Editing an antibody Fv against a DIM6/NTAB family protein

The target is a conserved protein of the DIM6/NTAB family from Rhodobacterales: MTTPTSFDERAFRDALGRFATGVTIVTCNGPDGPMGITANSFASLSLDPPLVLWSPAKSSRRYEAFVNATEFAIHVASYDQLDLCRDFAKSAGGSSDTDWKQAATGCPYLEGGVARFMCKQHATFDGGDHTIIVGKVIDFQATEGSSLIFSNGKYVAG

The starting binder is an antibody Fv with a VH and a VL chain: VH: EVQLVQSGAEVKKPGSSVKVSCKASGGTFSRYAISWVRQAPGQGLEWMGGIRLRSGITNYAQKFQGRVTITADESTSTAYMELSSLRSEDTAVYYCAREDNEDGLIDIWGQGTLVTVSS VL: NFMLTQPHSVSESPGKTVTISCTRSSGDIEFYYVYWYQQRPGSAPTTVIYRDNKRLSGVPDRFSGSIDSSSNSASLTISGLKTEDEADYYCQSYDVDINIHVFGGGTKLTVL

Folding the sequences together gives this model.
């Protein structure tokens, strides 16, 4: 096997896509109201303290709101939420039908899905063209259901 | 009521640089982004890059990376696009366009600036 | 990394309906907004359709946009075709998360 003379970006993304992930929607308060972003960079980090992470791209128009948010919610999407995930991939506000809920702290969240983590920002770390956002989980829930899975560039039922 | 007014036509020699201005009137300048799009004679529209006005963050199409610099001056509500090392293939009309910061909706186009590169 | 492919030209008679396609080469088109622009000769482009299927203010309701997931394409449909609709039409796609705009090659609409 020969090593390429340059890093093939498409081949690298294809290799990364072999690792199946769940799909999440991350929400926070933005300057013009509640906002969200569909992401597949969610990972658990620590049980004590209870920490999770996700990573927005620095080039994203939504980056500033999330990196500066003191509170945010991470929603693990169910398979029947594929259209909701498409909405939040395209727009920070979702759609006109988005049913925004508000925690006692004011943090916006969405009902449904198979899990939700209410977070306070714990730390951020430089991740090259992304920023790693670490959240300390202050509340969570899980619900039975079929997860939305991203694998090999495709969305399937878990 | 919001308008983008661009600087006038330019004739340049190969190897030189050109800097085109785009002044916004009306509205709140810093809420938006400005994109630059060019169109060579008889050709289609080609996105060059843009700047988010609140943060100053720029992003460029790969083809123009290293040759284009986009800046903005909030005090004058003016964005600038500078293209260096000009070639005859850079002869085109250069448009600025305003986009919202949420999803990139382009709602206003400037009138265009013809840049002619000839020896 | 991706391209948007449009037919080079289309033509149709006044009063009829024309559809201009815009096919995305990679990535699920439903994860990105598609926009449509009209450009008459000698003029700057003007925005006609935004966010797949919404008309900008002042655009006649005979203009519509749609997405077809199975062909990974978008379409601009103009019904009740008028001679004033003769123009070049461009689709464009935007990736919010990496802030990249890509234009299609353009389609010349002729109204005969």

Numbering runs sequentially along each chain. Binder residues carry the prefix VH or VL, and unprefixed residues belong to the target. Every structure and binding effect described here comes from computed complexes, and none is measured.

The site includes a stretch running from loop into helix at S59 to E64, a helix bearing L82, R86, A89 and K90, the loop after it, and the strand residues I37 and Y155. In the starting model, VH R52 in CDR-H2 lies against R61, and VH E99 in CDR-H3 forms a salt bridge with that arginine. CDR-L3 runs along S60 to R62, while CDR-L1 meets the K90 helix. Each design edits the parent sequence, meaning the best one so far.

Design 1. The edit is VL V96->L in CDR-L3, where the valine shares a backbone hydrogen bond with R61. Under this edit, the predicted affinity moves sharply upward. Leucine keeps that bond and also packs against R62, K90 and S91, while VH E102 gains hydrogen bonds to the backbone of A92 and G93. The longer nonpolar side chain probably fills space between two parts of the site that valine cannot span. This becomes the parent sequence.

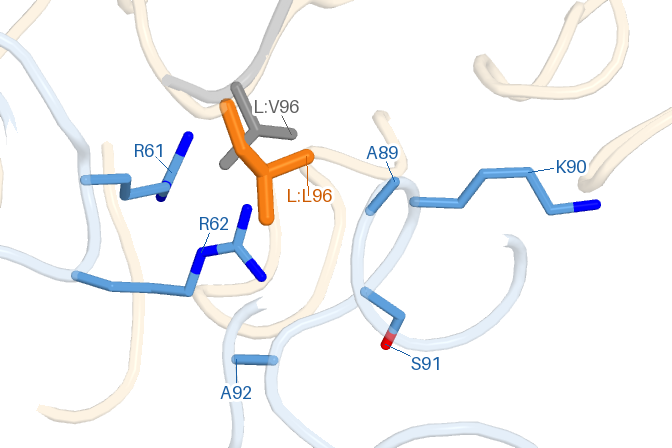
VL V96->L among target R61, R62, K90 and S91, with the old side chain gray, the new one orange and the target's residues blue. In every panel, a dashed line is a polar contact in that particular model; the text follows the consensus of the predictions, so the two can differ.

Design 2. The edits are VL F31->L in CDR-L1 and VL L96->V. The phenylalanine rests on R86, A89 and Y155, and the leucine makes the contacts just described. Following these edits, the binder is predicted to bind far more weakly. The model cannot place it reliably, so no new contacts can be read. Restoring valine undoes a large gain, which leaves the share of VL F31->L unclear. The parent sequence stays.

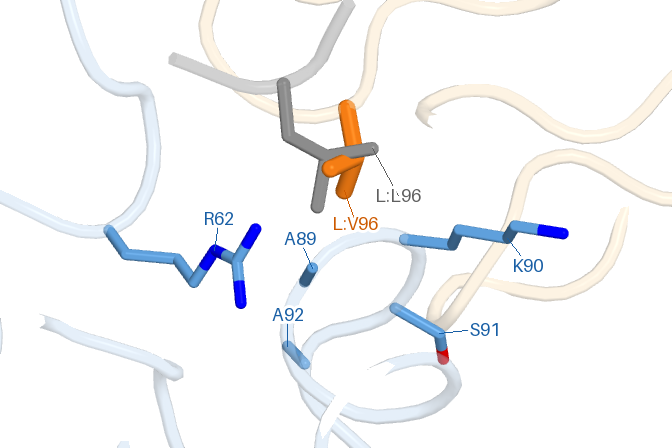
VL L96->V with target R62, A89, K90, S91 and A92.

Design 3. VH E99->D shortens the CDR-H3 glutamate that pairs with R61. The model output for this edit is improved binding. Aspartate retains the salt bridge and adds a hydrogen bond from its backbone to R61. The shorter acid plausibly draws the arginine nearer the loop, where side chain and main chain can both hold it. The edit is carried forward.

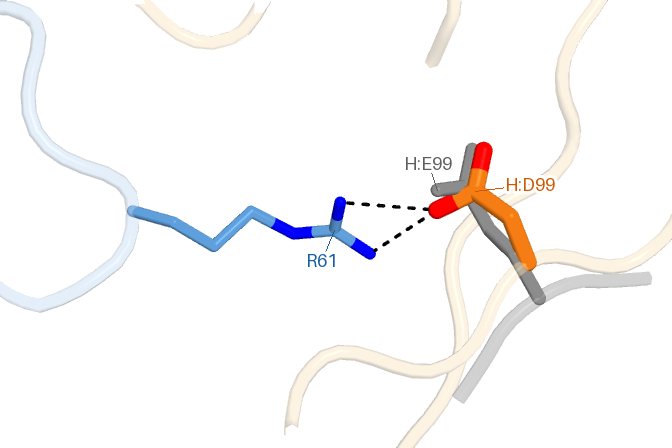
VH E99->D beside target R61.

Design 4. VH I57->L changes a CDR-H2 residue that leans on E64. Under this edit, the computed affinity moves downward. Leucine finds no lasting contact with the target, and R61 loses its hydrogen bonds with VH N101 and the backbone of VH D99. Isoleucine and leucine are the same size, so branching close to the backbone seems to matter here. The edit is dropped.

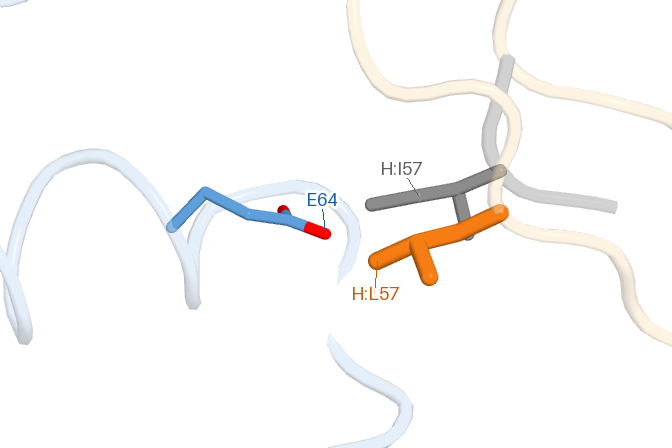
VH I57->L beside target E64.

Design 5. VH N101->D puts a charge on a CDR-H3 residue that hydrogen-bonds to R61. Following this edit, the binder is expected to bind about as strongly as before. The aspartate forms a salt bridge with R61, VL D28 pairs with R86, and VL L96 gains contact with R61. However, VL E30 comes close to the similarly charged D83. That repulsion, or the cost of burying another acid, may cancel the gains. The parent sequence is unchanged.

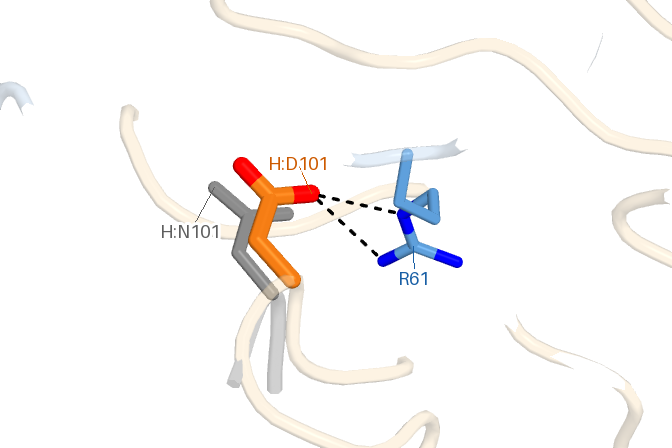
VH N101->D beside target R61.

Design 6. VH G104->D in CDR-H3 comes with VL F31->Q. The glycine only grazes R61, whereas the phenylalanine covers R86, A89 and Y155. The model output for the pair is severely impaired binding, with no trustworthy arrangement of the complex. Polar glutamine may be a poor substitute for the ring, and aspartate may not fit where glycine does, but the effects cannot be separated. Neither edit is kept.

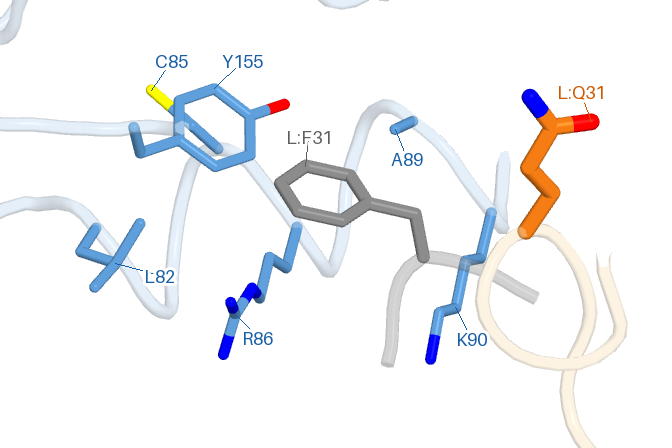
VL F31->Q with target L82, C85, R86, A89 and Y155.

Design 7. The edits are VH E102->H in CDR-H3 and VL D52->E in CDR-L2. VH E102 lies against S91 and A92 and hydrogen-bonds to the backbone of A92 and G93, while VL D52 scarcely reaches K90. Under these edits, the modelled affinity moves downward. Histidine touches D32, A92 and G93 and keeps the bond to A92, but loses the one to G93. VL E52 forms a salt bridge with K90. R61 gains packing from VL L96 and VL N99 but loses its bond to the VH D99 backbone. The lost hydrogen bonds may outweigh the new contacts, though neither edit is tested alone. The parent sequence stays.

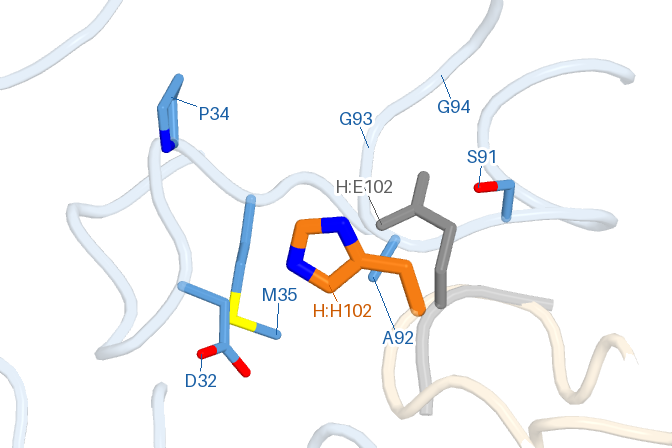
VH E102->H with target D32, S91, A92 and G93.

Design 8. VH R54->M in CDR-H2 is paired with VL Y32->N in CDR-L1. The arginine rests on P31 and forms a salt bridge with D32 in a target loop, and the tyrosine just brushes K90. Following these edits, the binder is predicted to bind much more weakly. Methionine makes no stable contact, and asparagine remains marginal at K90. The backbone bonds from VH D99 and VH D100 to R61 and from VH E102 to A92 disappear, and VH E102 ends up near the acidic D32. New links from VL D28 to R86 and from VL I98 to S59 do not compensate. Losing the positive charge may unsettle the VH loops, although the VL edit could contribute. Both are discarded.

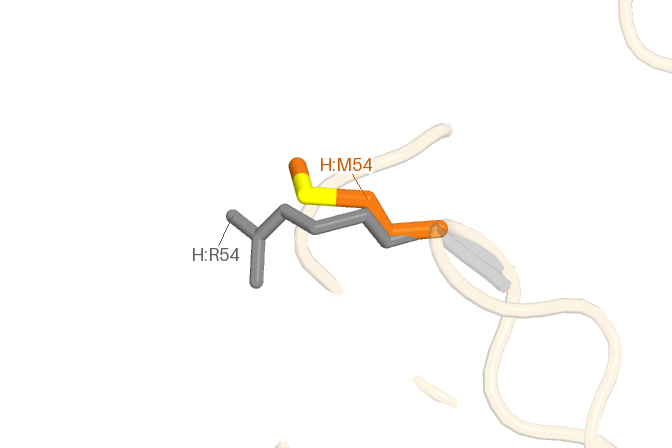
VH R54->M, with the old binder laid onto the new pose and no target residue near enough to draw.

Design 9. The edits are VH R52->I and VL F31->W. The arginine pairs with E64 and hydrogen-bonds to the R61 backbone, but also presses its positive charge close to that of R61. The phenylalanine sits on R86, A89 and Y155. The model output for these edits is improved binding. Isoleucine gives up the polar contacts but still packs against R61. Tryptophan extends the ring's contacts to L82 and C85, and VH R31 in CDR-H1 gains packing and a salt bridge with D32. Relief of repulsion and broader nonpolar coverage are both plausible causes. Both edits enter the parent sequence.

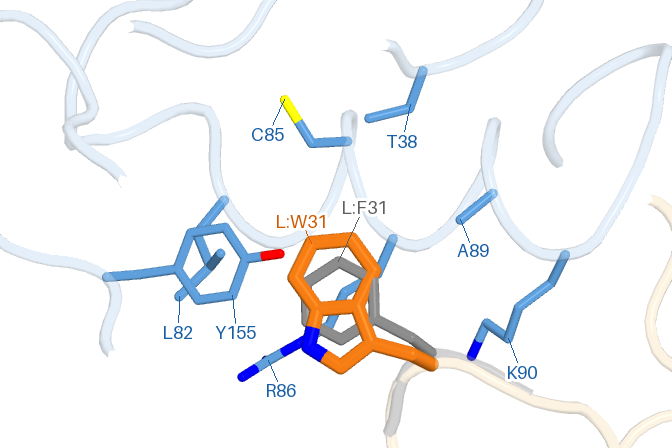
VL F31->W with target L82, C85, R86, A89 and Y155.

Design 10. VL E30->D and VL W31->Y alter neighbors in CDR-L1. The glutamate lies along R86, forms a salt bridge with it and bonds to K90 through its backbone, while the tryptophan covers the patch between L82 and Y155. Under these edits, the predicted affinity moves steeply downward. Aspartate keeps only the bond to K90, and tyrosine trades the packing for a hydrogen bond to the G153 backbone. The acid is probably too short for R86, and the hydroxyl may steer the ring off the patch. Either could explain the loss, and neither is retained.

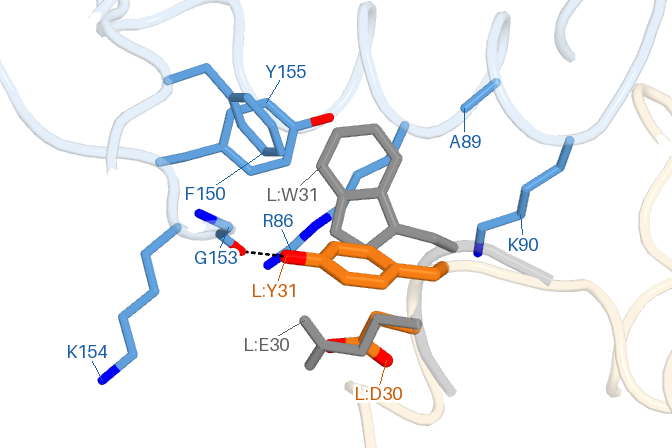
VL W31->Y and VL E30->D with target R86, K90, G153 and Y155.

Design 11. VL Y33->N replaces a CDR-L1 ring that lies against K90. Following this edit, the binder is expected to bind about as strongly as before. Asparagine still touches K90 and adds a hydrogen bond to its backbone, and VL D52 gains a salt bridge with the same lysine. These polar contacts may roughly repay the loss of the ring. The parent sequence keeps tyrosine.

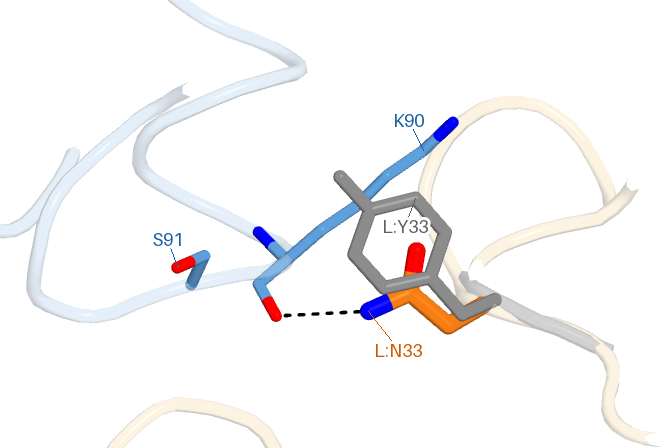
VL Y33->N beside target K90 and S91.

Design 12. The edits are VH I52->Q and VL D97->R. The isoleucine packs against R61, and the CDR-L3 aspartate pairs with R62 while its backbone bonds to S59 and S60. The model output for the pair is impaired binding. Glutamine still touches R61, but VL R97 loses the aspartate's contacts and sits near the positive R13. R61 gains a hydrogen bond with VL N99 but loses those with VH N101 and the backbones of VH D99 and VL L96. Charge reversal beside a basic surface is the likelier cause, though it is not isolated. Both edits are dropped.

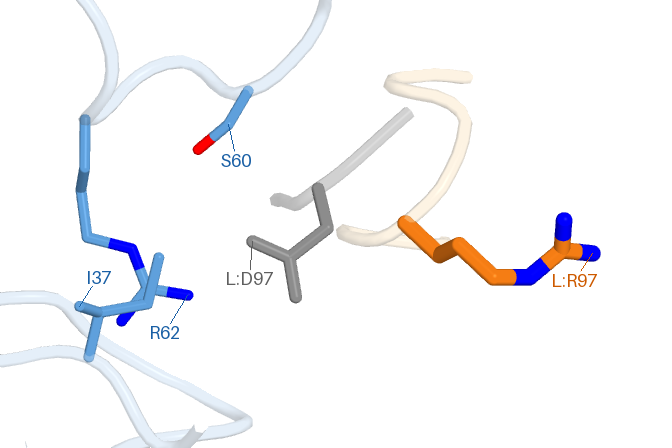
VL D97->R with target I37, S60 and R62.

Design 13. VL W31->L is made alone, replacing the ring that contacts L82, C85, R86, A89 and Y155. Under this edit, the computed affinity moves downward. Leucine reaches only Y155, and packing is also lost between VH E102 and A92 and between VL L96 and K90. Being nonpolar is apparently not enough, as the patch seems to need a broad ring to span helix and strand. The parent sequence stays.

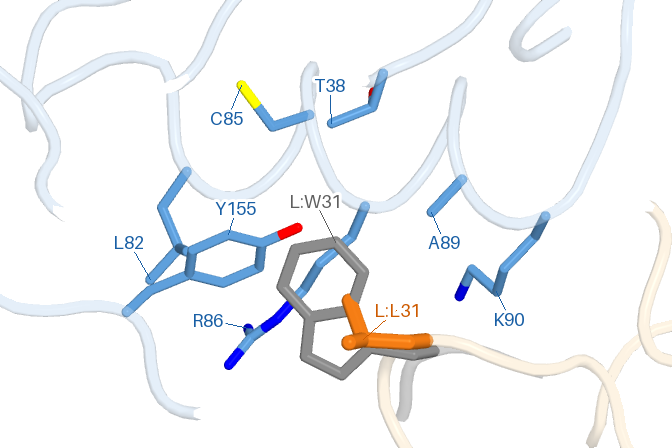
VL W31->L with target L82, C85, R86, A89 and Y155.

Design 14. VL L96->R replaces the leucine that now nestles among R61, R62, K90 and S91 and bonds to the R61 backbone. Following this edit, the binder is predicted to bind more weakly. Arginine instead touches A89 and hydrogen-bonds to its backbone. Contacts appear from VL R51 to S91, VL Y94 to R61 and VL N99 to S59. Meanwhile D32 loses its packing with VH R31 and its salt bridge with VH R54, and VH I57 leaves E64. A positive side chain probably fits badly among basic neighbors and shifts the Fv. The edit is not kept.

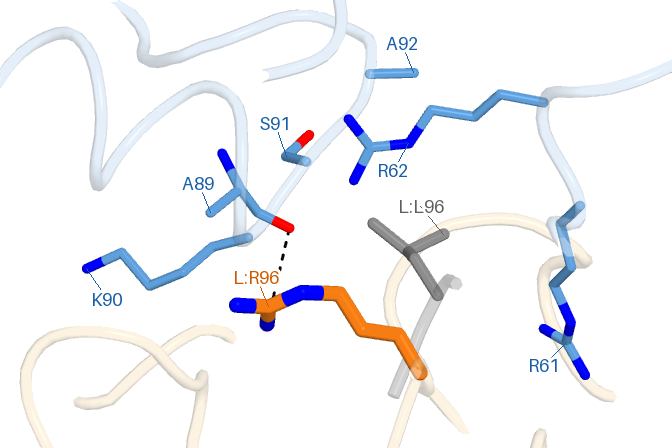
VL L96->R among target R61, R62, A89, K90 and S91.

Design 15. VH D103->E lengthens a CDR-H3 acid that rests on S91. The model output for this edit is essentially unaltered binding. Glutamate makes the same contact, which suggests room for either length and no new partner within reach. The parent sequence keeps aspartate.

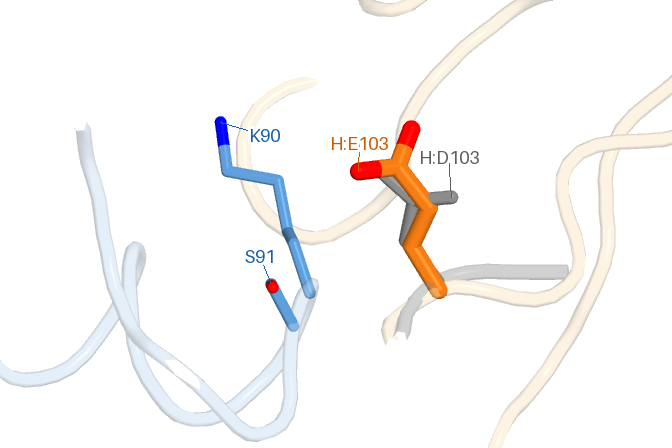
VH D103->E beside target K90 and S91.

The best overall is design 9, which carries VH R52->I, VH E99->D, VL F31->W and VL V96->L. Its interface is modelled with confidence, and its predicted binding is far better than that of the starting Fv.

Its sequence is: VH: EVQLVQSGAEVKKPGSSVKVSCKASGGTFSRYAISWVRQAPGQGLEWMGGIILRSGITNYAQKFQGRVTITADESTSTAYMELSSLRSEDTAVYYCARDDNEDGLIDIWGQGTLVTVSS VL: NFMLTQPHSVSESPGKTVTISCTRSSGDIEWYYVYWYQQRPGSAPTTVIYRDNKRLSGVPDRFSGSIDSSSNSASLTISGLKTEDEADYYCQSYDLDINIHVFGGGTKLTVL

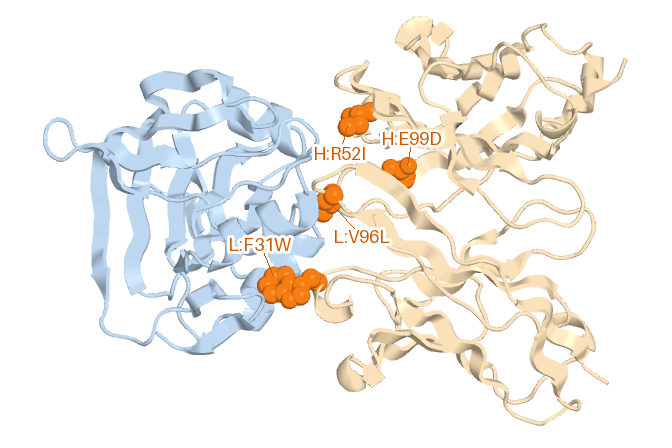
The whole final complex, with the target pale blue, the binder pale orange and the side chains that differ from the start as orange spheres.

Against this target, the predictions favor well-fitted nonpolar side chains surrounded by complementary charges. Leucine at VL 96 gives the clearest gain, bridging R61 and R62 to K90 and S91. At VL 31 they favor a broad, largely nonpolar ring, with tryptophan covering the most of the patch formed by L82, C85, R86, A89 and Y155.

R61 is the polar center, held by a short acid at VH 99 and by hydrogen bonds from VH D100, VH N101 and VL Y94. Nearby, isoleucine is preferred to leucine at VH 57. Paired edits suggest, less firmly, an uncharged residue at VH 52, glutamate at VL 30 for R86, aspartate at VL 97 for R62, glutamate at VH 102 for the A92 and G93 backbone, and arginine at VH 54 for D32. VL 33, VH 101 and VH 103 tolerate the substitutions tried.

The predictions disfavor positive charge at VL 96 and probably VL 97, smaller or more polar residues at VL 31, and edits that loosen the hydrogen bonds around R61, even when they add a salt bridge elsewhere.